# Editing a nanobody against a bacterial ABM domain-containing protein

Target, a bacterial ABM domain-containing protein: MSIWVILKSQVKSEKYDDLMGFLEKNLPRVRSFPGCFGVSVQRSSDDRTMLFQERWLSRSHHESYLESISQNGVMEALAGFLEKPPEILYLEDVDI

Starting nanobody, numbered sequentially along its chain: EVQLVESGGGLVQAGGSLRLSCVASGINRKRIYIAWYRQPPGNERDWVATIILGARWYADSVKGRFTVSRDNAKNTLYLQMNSLEPEDTATYYCWDNYEDIWGQGTLVTVSS

This is the structural model for those sequences.
């Protein structure tokens, strides 16, 4: 069963616009990564919280993506925009 | 079952160093996202440091003084604490994101 992956990030003061430019370049790569069904992005009104709602074939596919970006420098670059590591949740649909 | 056990805490003089260890048991999958937190006496638990694969993250209050690392063969997370200050006094906890579990904590006391 496919899963939701939710990333909640706290964006460094005054880094929001730079992060947007970074994401415009990098989101197509995650959207095309094996097992990714989609990524949507939301922000809080003060631009300090950013939420990534992602649909993946499995947790293992998302973990493979994380390994890929840890090896090519993208994870380090992303870290430069964030106050702290993102919260990452792996969630299943509830049939109600 | 899955457990995290911290050790290495103790009493140290300001300016000193300690290395904390967190040994995980009952986990037979790769550990991707693991962290240290601390709880000063009478206060809430604060984030200290995190490892996500090769990326390391530090709270501003510990940057340059603390280093997080791990030994995958021993399933152990480390926190090297240098240039300790009295404000570093706390119970230190490790946390595993996948299992969403905490250790029992190890007390660090930094005397002036």
């Amino acid at each position: 069963m496919s899963i939701w992956v939710i990333l909640k990030s706290q964006v460094k003061s005054e880094k929001y616009d730079d992060l947007m430019g970074f994401l415009e370049k990098n989101l197509p790569r995650v959207r095309s990564f094996p097992g990714c069904f989609g990524v949507s992005v939301q922000r809080s009104s003060d631009d300090r919280t950013m939420l990534f709602q992602e649909r993946w074939l499995s947790r293992s596919h998302h973990e493979s993506y994380l390994e890929s970006i840890s090896q090519n420098g993208v994870m380090e670059a992303l870290a430069g925009f964030l106050e702290k590591p993102p919260e990452i949740l792996y969630l299943e649909d509830v049939d109600i | 079952e899955v457990q995290l056990v911290e050790s290495g805490g103790g009493l140290v003089q300001a300016g000193g160093s300690l290395r904390l260890s967190c040994v995980a048991s009952g986990i037979n999958r790769k550990r991707i996202y693991i962290a240290w937190y601390r709880q000063p006496p009478g206060n809430e638990r604060d984030w200290v440091a995190t490892i996500i694969l090769g990326a390391r993250w530090y709270a501003d209050s510990v940057k340059g003084r603390f280093t997080v690392s791990r030994d995958n063969a021993k399933n152990t997370l480390y926190l090297q604490m240098n240039s300790l200050e009295p404000e570093d006094t706390a119970t230190y906890y490790c946390w595993d994101n996948y299992e969403d579990i905490w250790g029992q904590g190890t007390l660090v006391t930094v005397s002036s």

All structures and binding outcomes here are computed predictions, not measurements.

## G54S

The binder with G54S is predicted to outbind the starting design by a wide margin. In CDR2, G54 only grazes the target's helical residue S70. Serine packs against target S70 and E76, and hydrogen-bonds to E76 and the S70 backbone. The benefit probably comes from placing a small side chain in space that glycine leaves empty. This variant becomes the incumbent, the design on which further edits are made.

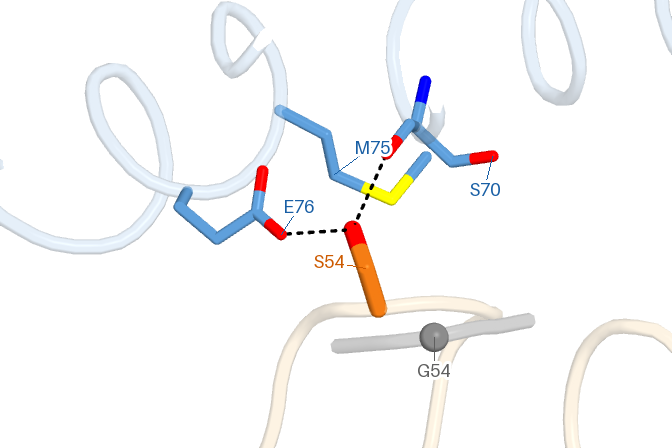
G54S beside target S70, M75 and E76, with the old side chain in gray, the new one in orange and target residues in blue. Only one of the repeated predictions is pictured each time, with dashes for its possible hydrogen bonds; the text follows the consensus of the predictions, so the two can differ.

## Y33L and N97V

In the model, Y33L and N97V render the binder far less sticky toward the target. Y33, in CDR1, hydrogen-bonds to the backbone of target P86 and packs against I88, while N97, in CDR3, brushes target R59, I88 and Y90. Neither replacement holds a steady contact. Losing tyrosine's reach and hydroxyl is a plausible cause, although the paired edits cannot be judged separately. Both are discarded.

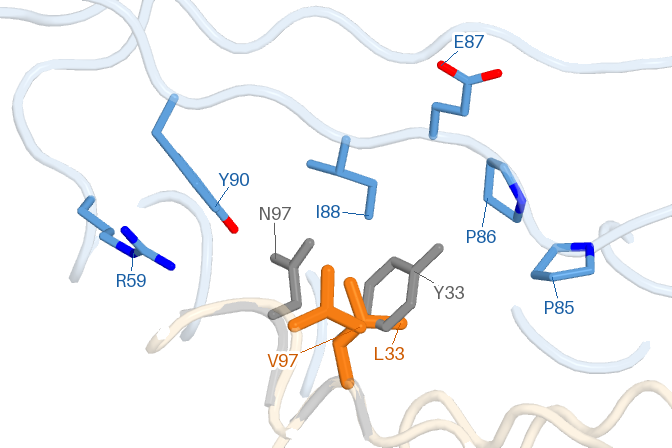
Y33L and N97V near target R59, P85, P86, E87, I88 and Y90.

## I32Q

If we introduce I32Q, we expect binding to hold steady. The CDR1 isoleucine rests against target E63, whereas glutamine finds no lasting partner. The binder shifts, losing some CDR2 packing while Y33 gains a hydrogen bond to the target's P85 backbone and framework Y37 gains one to target K84. These changes may offset each other. The incumbent keeps I32.

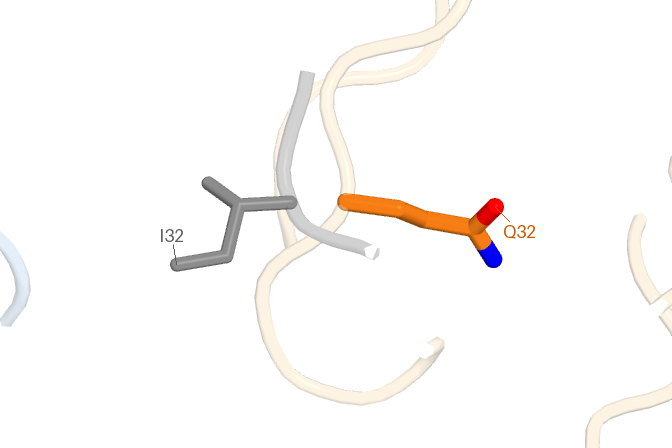
I32Q, with the old binder laid onto the new pose and no target residue near enough to draw.

## S54V

The binder with S54V is predicted to roughly match the incumbent. Valine gives up both of serine's hydrogen bonds but packs against target S70, M75 and E76. Since a polar and a nonpolar residue serve about equally, occupying this space seems to matter more than hydrogen bonding in particular. S54 stays.

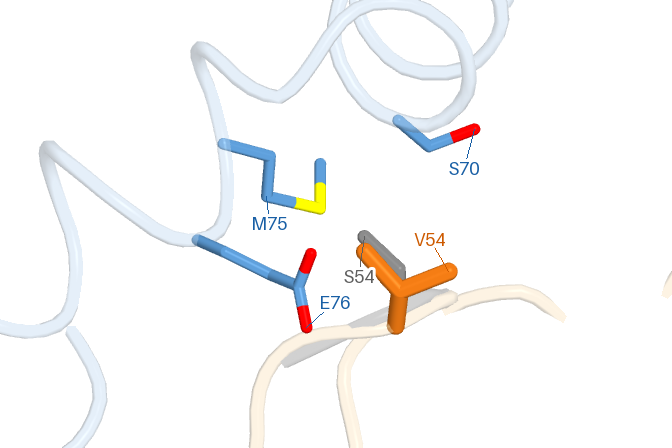
S54V among target S70, M75 and E76.

## T50H

T50H renders the modelled binder much less sticky. Threonine at this CDR2 position lies against P85 in a target loop, and so does histidine. Nearby, however, binder L53 loses target M75 and binder S54 loses its packing on E76. The larger ring may disturb how CDR2 sits, at a cost that new contacts from binder W47 and N97 do not repay. T50 is retained.

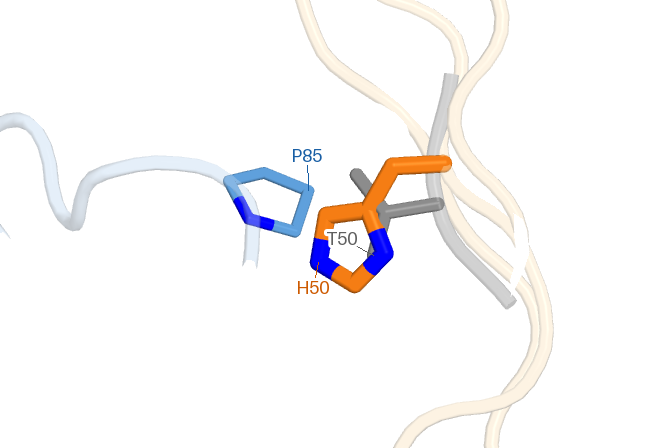
T50H next to target P85.

## L53V

With L53V, we expect essentially unchanged binding. L53, in CDR2, covers the target's helical residues L66, E67, S70 and M75. The shorter valine keeps the first three, and binder W57 picks up M75. A smaller hydrophobic side chain appears sufficient here, perhaps because its neighbor compensates. The incumbent is unchanged.

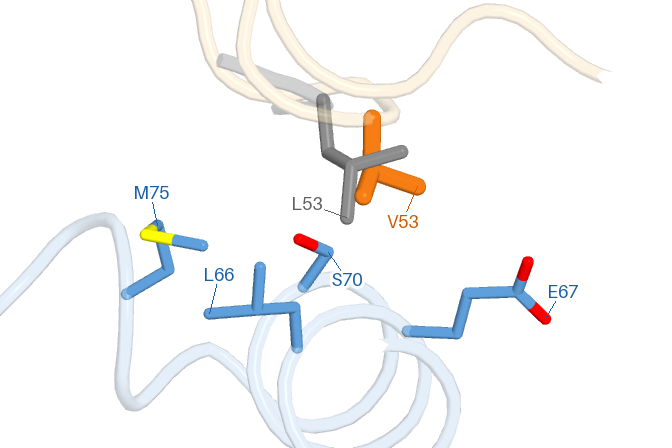
L53V against target L66, E67, S70 and M75.

## N97H

The binder with N97H is predicted to outbind the incumbent. Where asparagine makes only glancing contacts, histidine hydrogen-bonds to the backbone of target I88 and packs against I88 and Y90. An exposed strand backbone offers partners for polar groups, and the longer side chain probably reaches it more reliably. The new incumbent carries G54S and N97H.

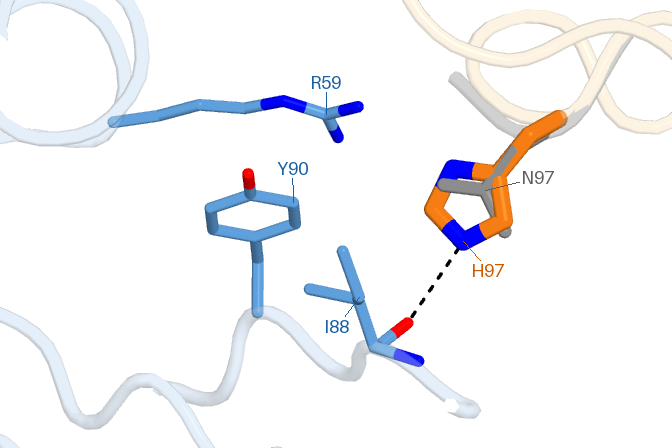
N97H beside target R59, I88 and Y90.

## Y33R

According to the prediction, Y33R makes the binder far less sticky. Arginine preserves the hydrogen bond to the target's P86 backbone but loses the packing on I88, and binder H97 also lets go of I88. The hydrogen bond alone is evidently insufficient, and a flexible, charged chain may be a poor substitute for a ring beside this hydrophobic residue. Y33 stays.

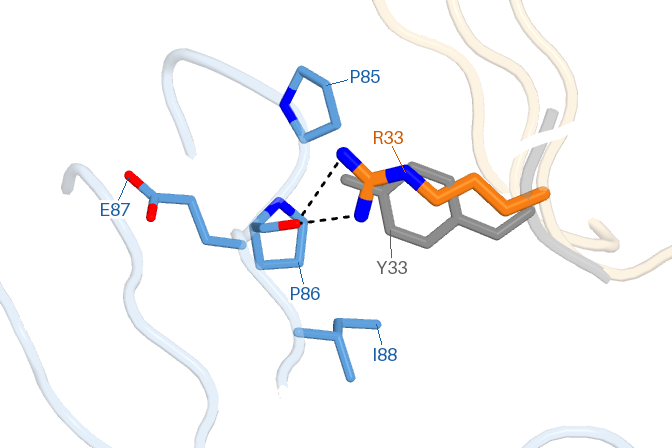
Y33R near target P85, P86, E87 and I88.

## Y33G and A55W

If we introduce Y33G and A55W, we expect much looser binding. Glycine removes the side chain that engages target P86 and I88, while tryptophan adds considerable bulk where A55, in CDR2, touches target M75. The model cannot place this variant with confidence, so its contacts offer no explanation. Either edit could be responsible, and neither is kept.

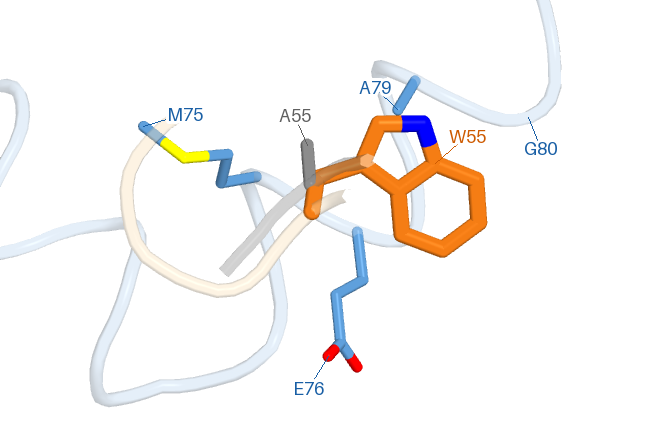
A55W near target M75, E76, A79 and G80, with the variant laid onto the earlier design's pose.

## I32V and Y98P

The binder with I32V and Y98P is predicted to underperform the incumbent. Position 32 still touches target E63, and position 98, in CDR3, still touches R59, so the contacts do little to explain the decline. Proline may constrain the loop, and binder R29 now lies near the like-charged target R59, but neither edit is tested alone. Both are dropped.

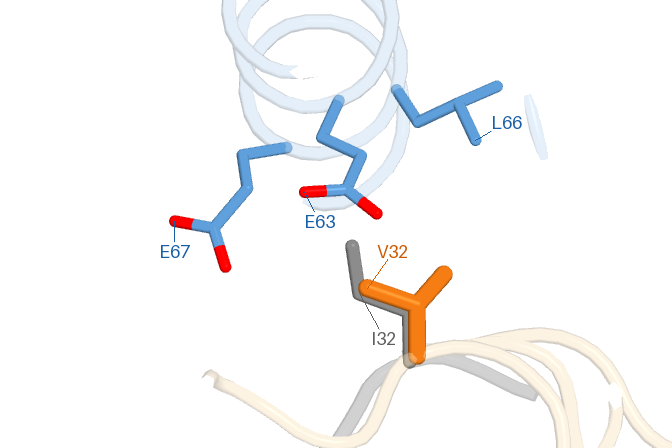
I32V near target E63, L66 and E67.

## T50S and A55L

Together, T50S and A55L render the modelled binder less sticky. Serine lacks threonine's methyl group and scarcely reaches target P85. Leucine extends position 55 from target M75 to E76, yet binder I52, L53 and S54 each lose a packing contact. CDR2 may fit less snugly overall, though the cost cannot be assigned to one edit. The incumbent stands.

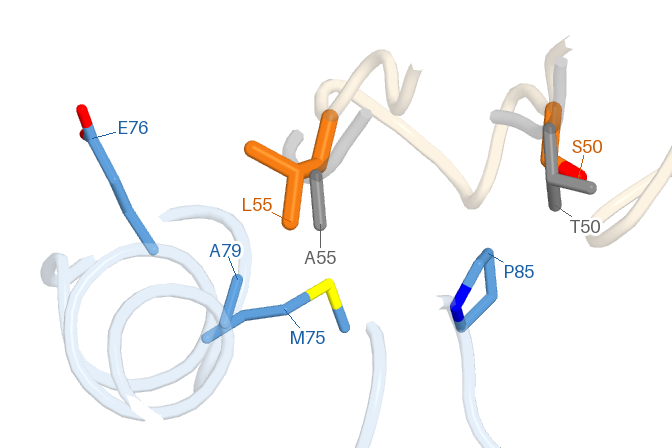
T50S and A55L beside target M75, E76, A79 and P85.

## H97Q

With H97Q, we expect binding to stay about level. Glutamine keeps the hydrogen bond to the target's I88 backbone and trades histidine's packing on I88 and Y90 for a hydrogen bond to target R59. The shared backbone bond suggests that a polar side chain of sufficient reach is what this position needs. H97 remains.

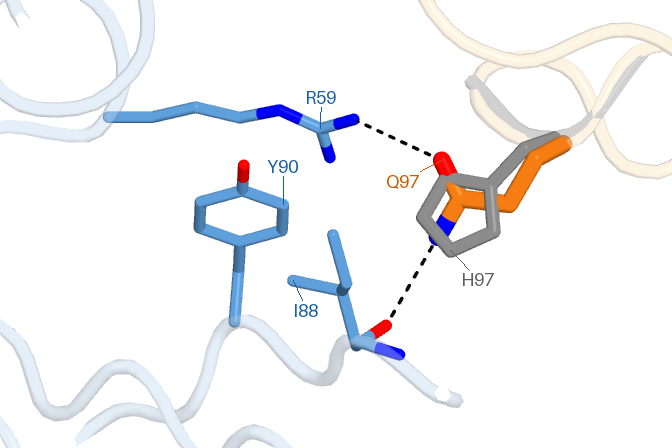
H97Q beside target R59, I88 and Y90.

## Y33W

The binder with Y33W is predicted to fall far short of the incumbent. Tryptophan packs against target P86 and I88 but makes no hydrogen bond to the P86 backbone, and binder H97 loses its packing on target Y90. Arginine keeps the bond without the packing and tryptophan does the reverse, which suggests that tyrosine's shape and hydroxyl work together. The edit is discarded.

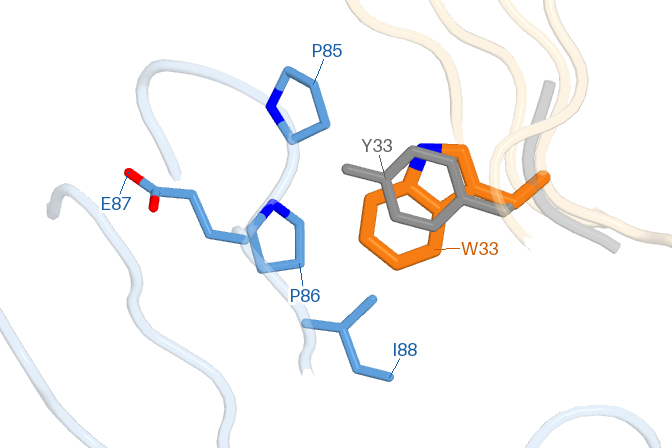
Y33W near target P85, P86, E87 and I88.

## Y33H and Y98I

In the model, Y33H and Y98I leave the binder far less sticky. Histidine retains both the hydrogen bond to target P86 and the packing on I88. Isoleucine moves position 98 from target R59 to Y90, which binder H97 no longer touches, and binder E99 forms a salt bridge with R59. These contacts do not readily explain so large a loss, which could stem from the smaller ring at 33, the CDR3 rearrangement or both. Both tyrosines stay.

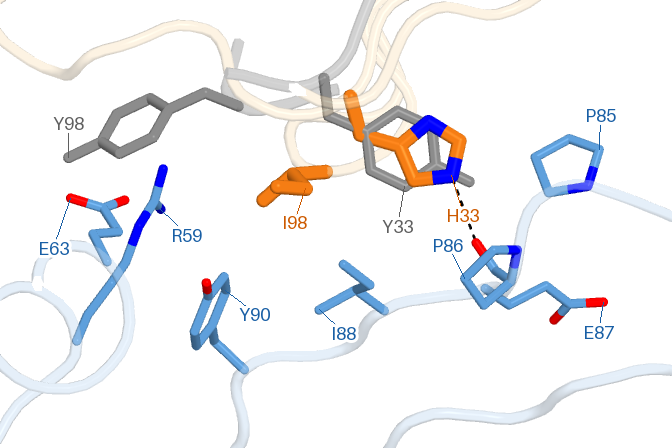
Y33H and Y98I among target R59, E63, P85, P86, E87, I88 and Y90.

## L53F and W57L

If we introduce L53F and W57L, we expect tighter binding. Phenylalanine keeps target L66 and E67 and exchanges S70 and M75 for E63. W57, in CDR2, packs against target A79, L82 and K84 through P86, with hydrogen bonds to the L82 and K84 backbones. Leucine gives up those bonds and settles against target M75, E76, A79 and P85.

The binder shifts, and its Y33 gains a hydrogen bond to the target's P85 backbone. Redistributing hydrophobic bulk may seat CDR2 better on the helices, but the credit belongs to the pair. Both edits join the incumbent.

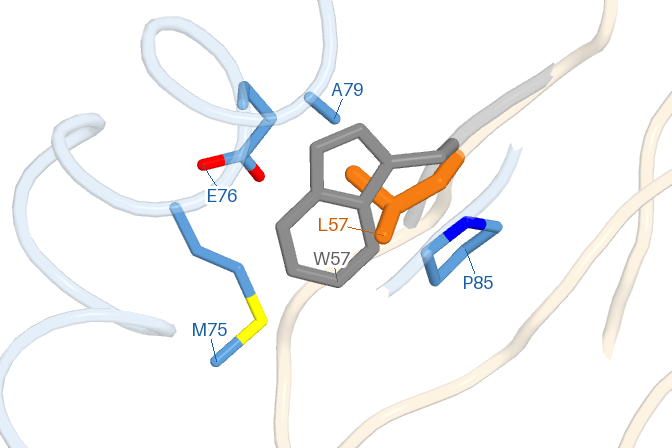
W57L near target M75, E76, A79 and P85, with the old binder laid onto the new pose.

## I52W and F53K

The binder with I52W and F53K is predicted to underperform the incumbent by a wide margin. I52, in CDR2, touches target M75, while tryptophan also reaches L66, P86 and I88. Lysine lies against the same target residues as phenylalanine, but forms no salt bridge with E63 or E67. Binder Y33 loses its bond to the P85 backbone, and binder L57 loses M75. Crowding at 52 or charge beside target L66 could outweigh the added contacts. Neither edit is kept.

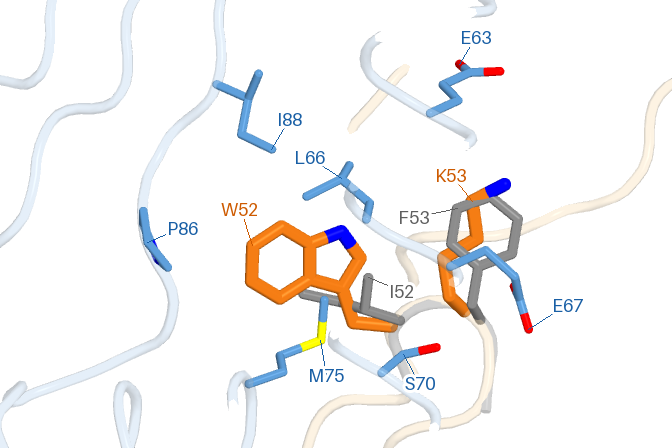
I52W and F53K among target E63, L66, E67, S70, M75, P86 and I88.

## The resulting design

The best design overall carries L53F, G54S, W57L and N97H. It is predicted to bind far better than the starting nanobody, and its interface is modelled with confidence.

Final sequence: EVQLVESGGGLVQAGGSLRLSCVASGINRKRIYIAWYRQPPGNERDWVATIIFSARLYADSVKGRFTVSRDNAKNTLYLQMNSLEPEDTATYYCWDHYEDIWGQGTLVTVSS

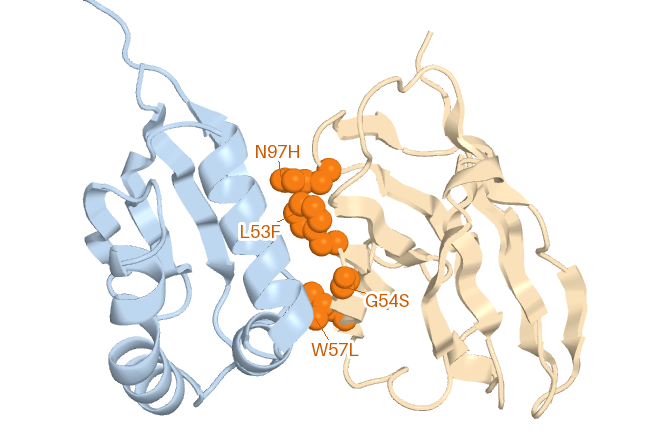
The whole final complex, with the target in pale blue, the binder in pale orange and side chains that differ from the start as orange spheres.

## What this target wants from a binder

Along the target's loop and strand from P85 to Y90, the predictions favor side chains that reach exposed backbone. Binder Y33 hydrogen-bonds to P85 and P86 while packing on I88, and every variant that replaces it fares much worse. Binder position 97 suits histidine or glutamine, either of which bonds to the I88 backbone. Binder T50 fits against P85, and both variants lacking Y98 lose ground, though each carries a second edit.

On the target's helices, the predictions favor well-fitted, largely hydrophobic packing from CDR2. Binder position 54 needs a small side chain, serine or valine, beside target S70. The pairing of F53 over target L66 and E67 with L57 against M75 and A79 is preferred, while binder position 32 is more forgiving.

The predictions argue against glycine at binder position 54, histidine at 50 and replacing Y33. More tentatively, since the evidence comes from paired edits, they discourage extra bulk at 52 or 55 and lysine at 53.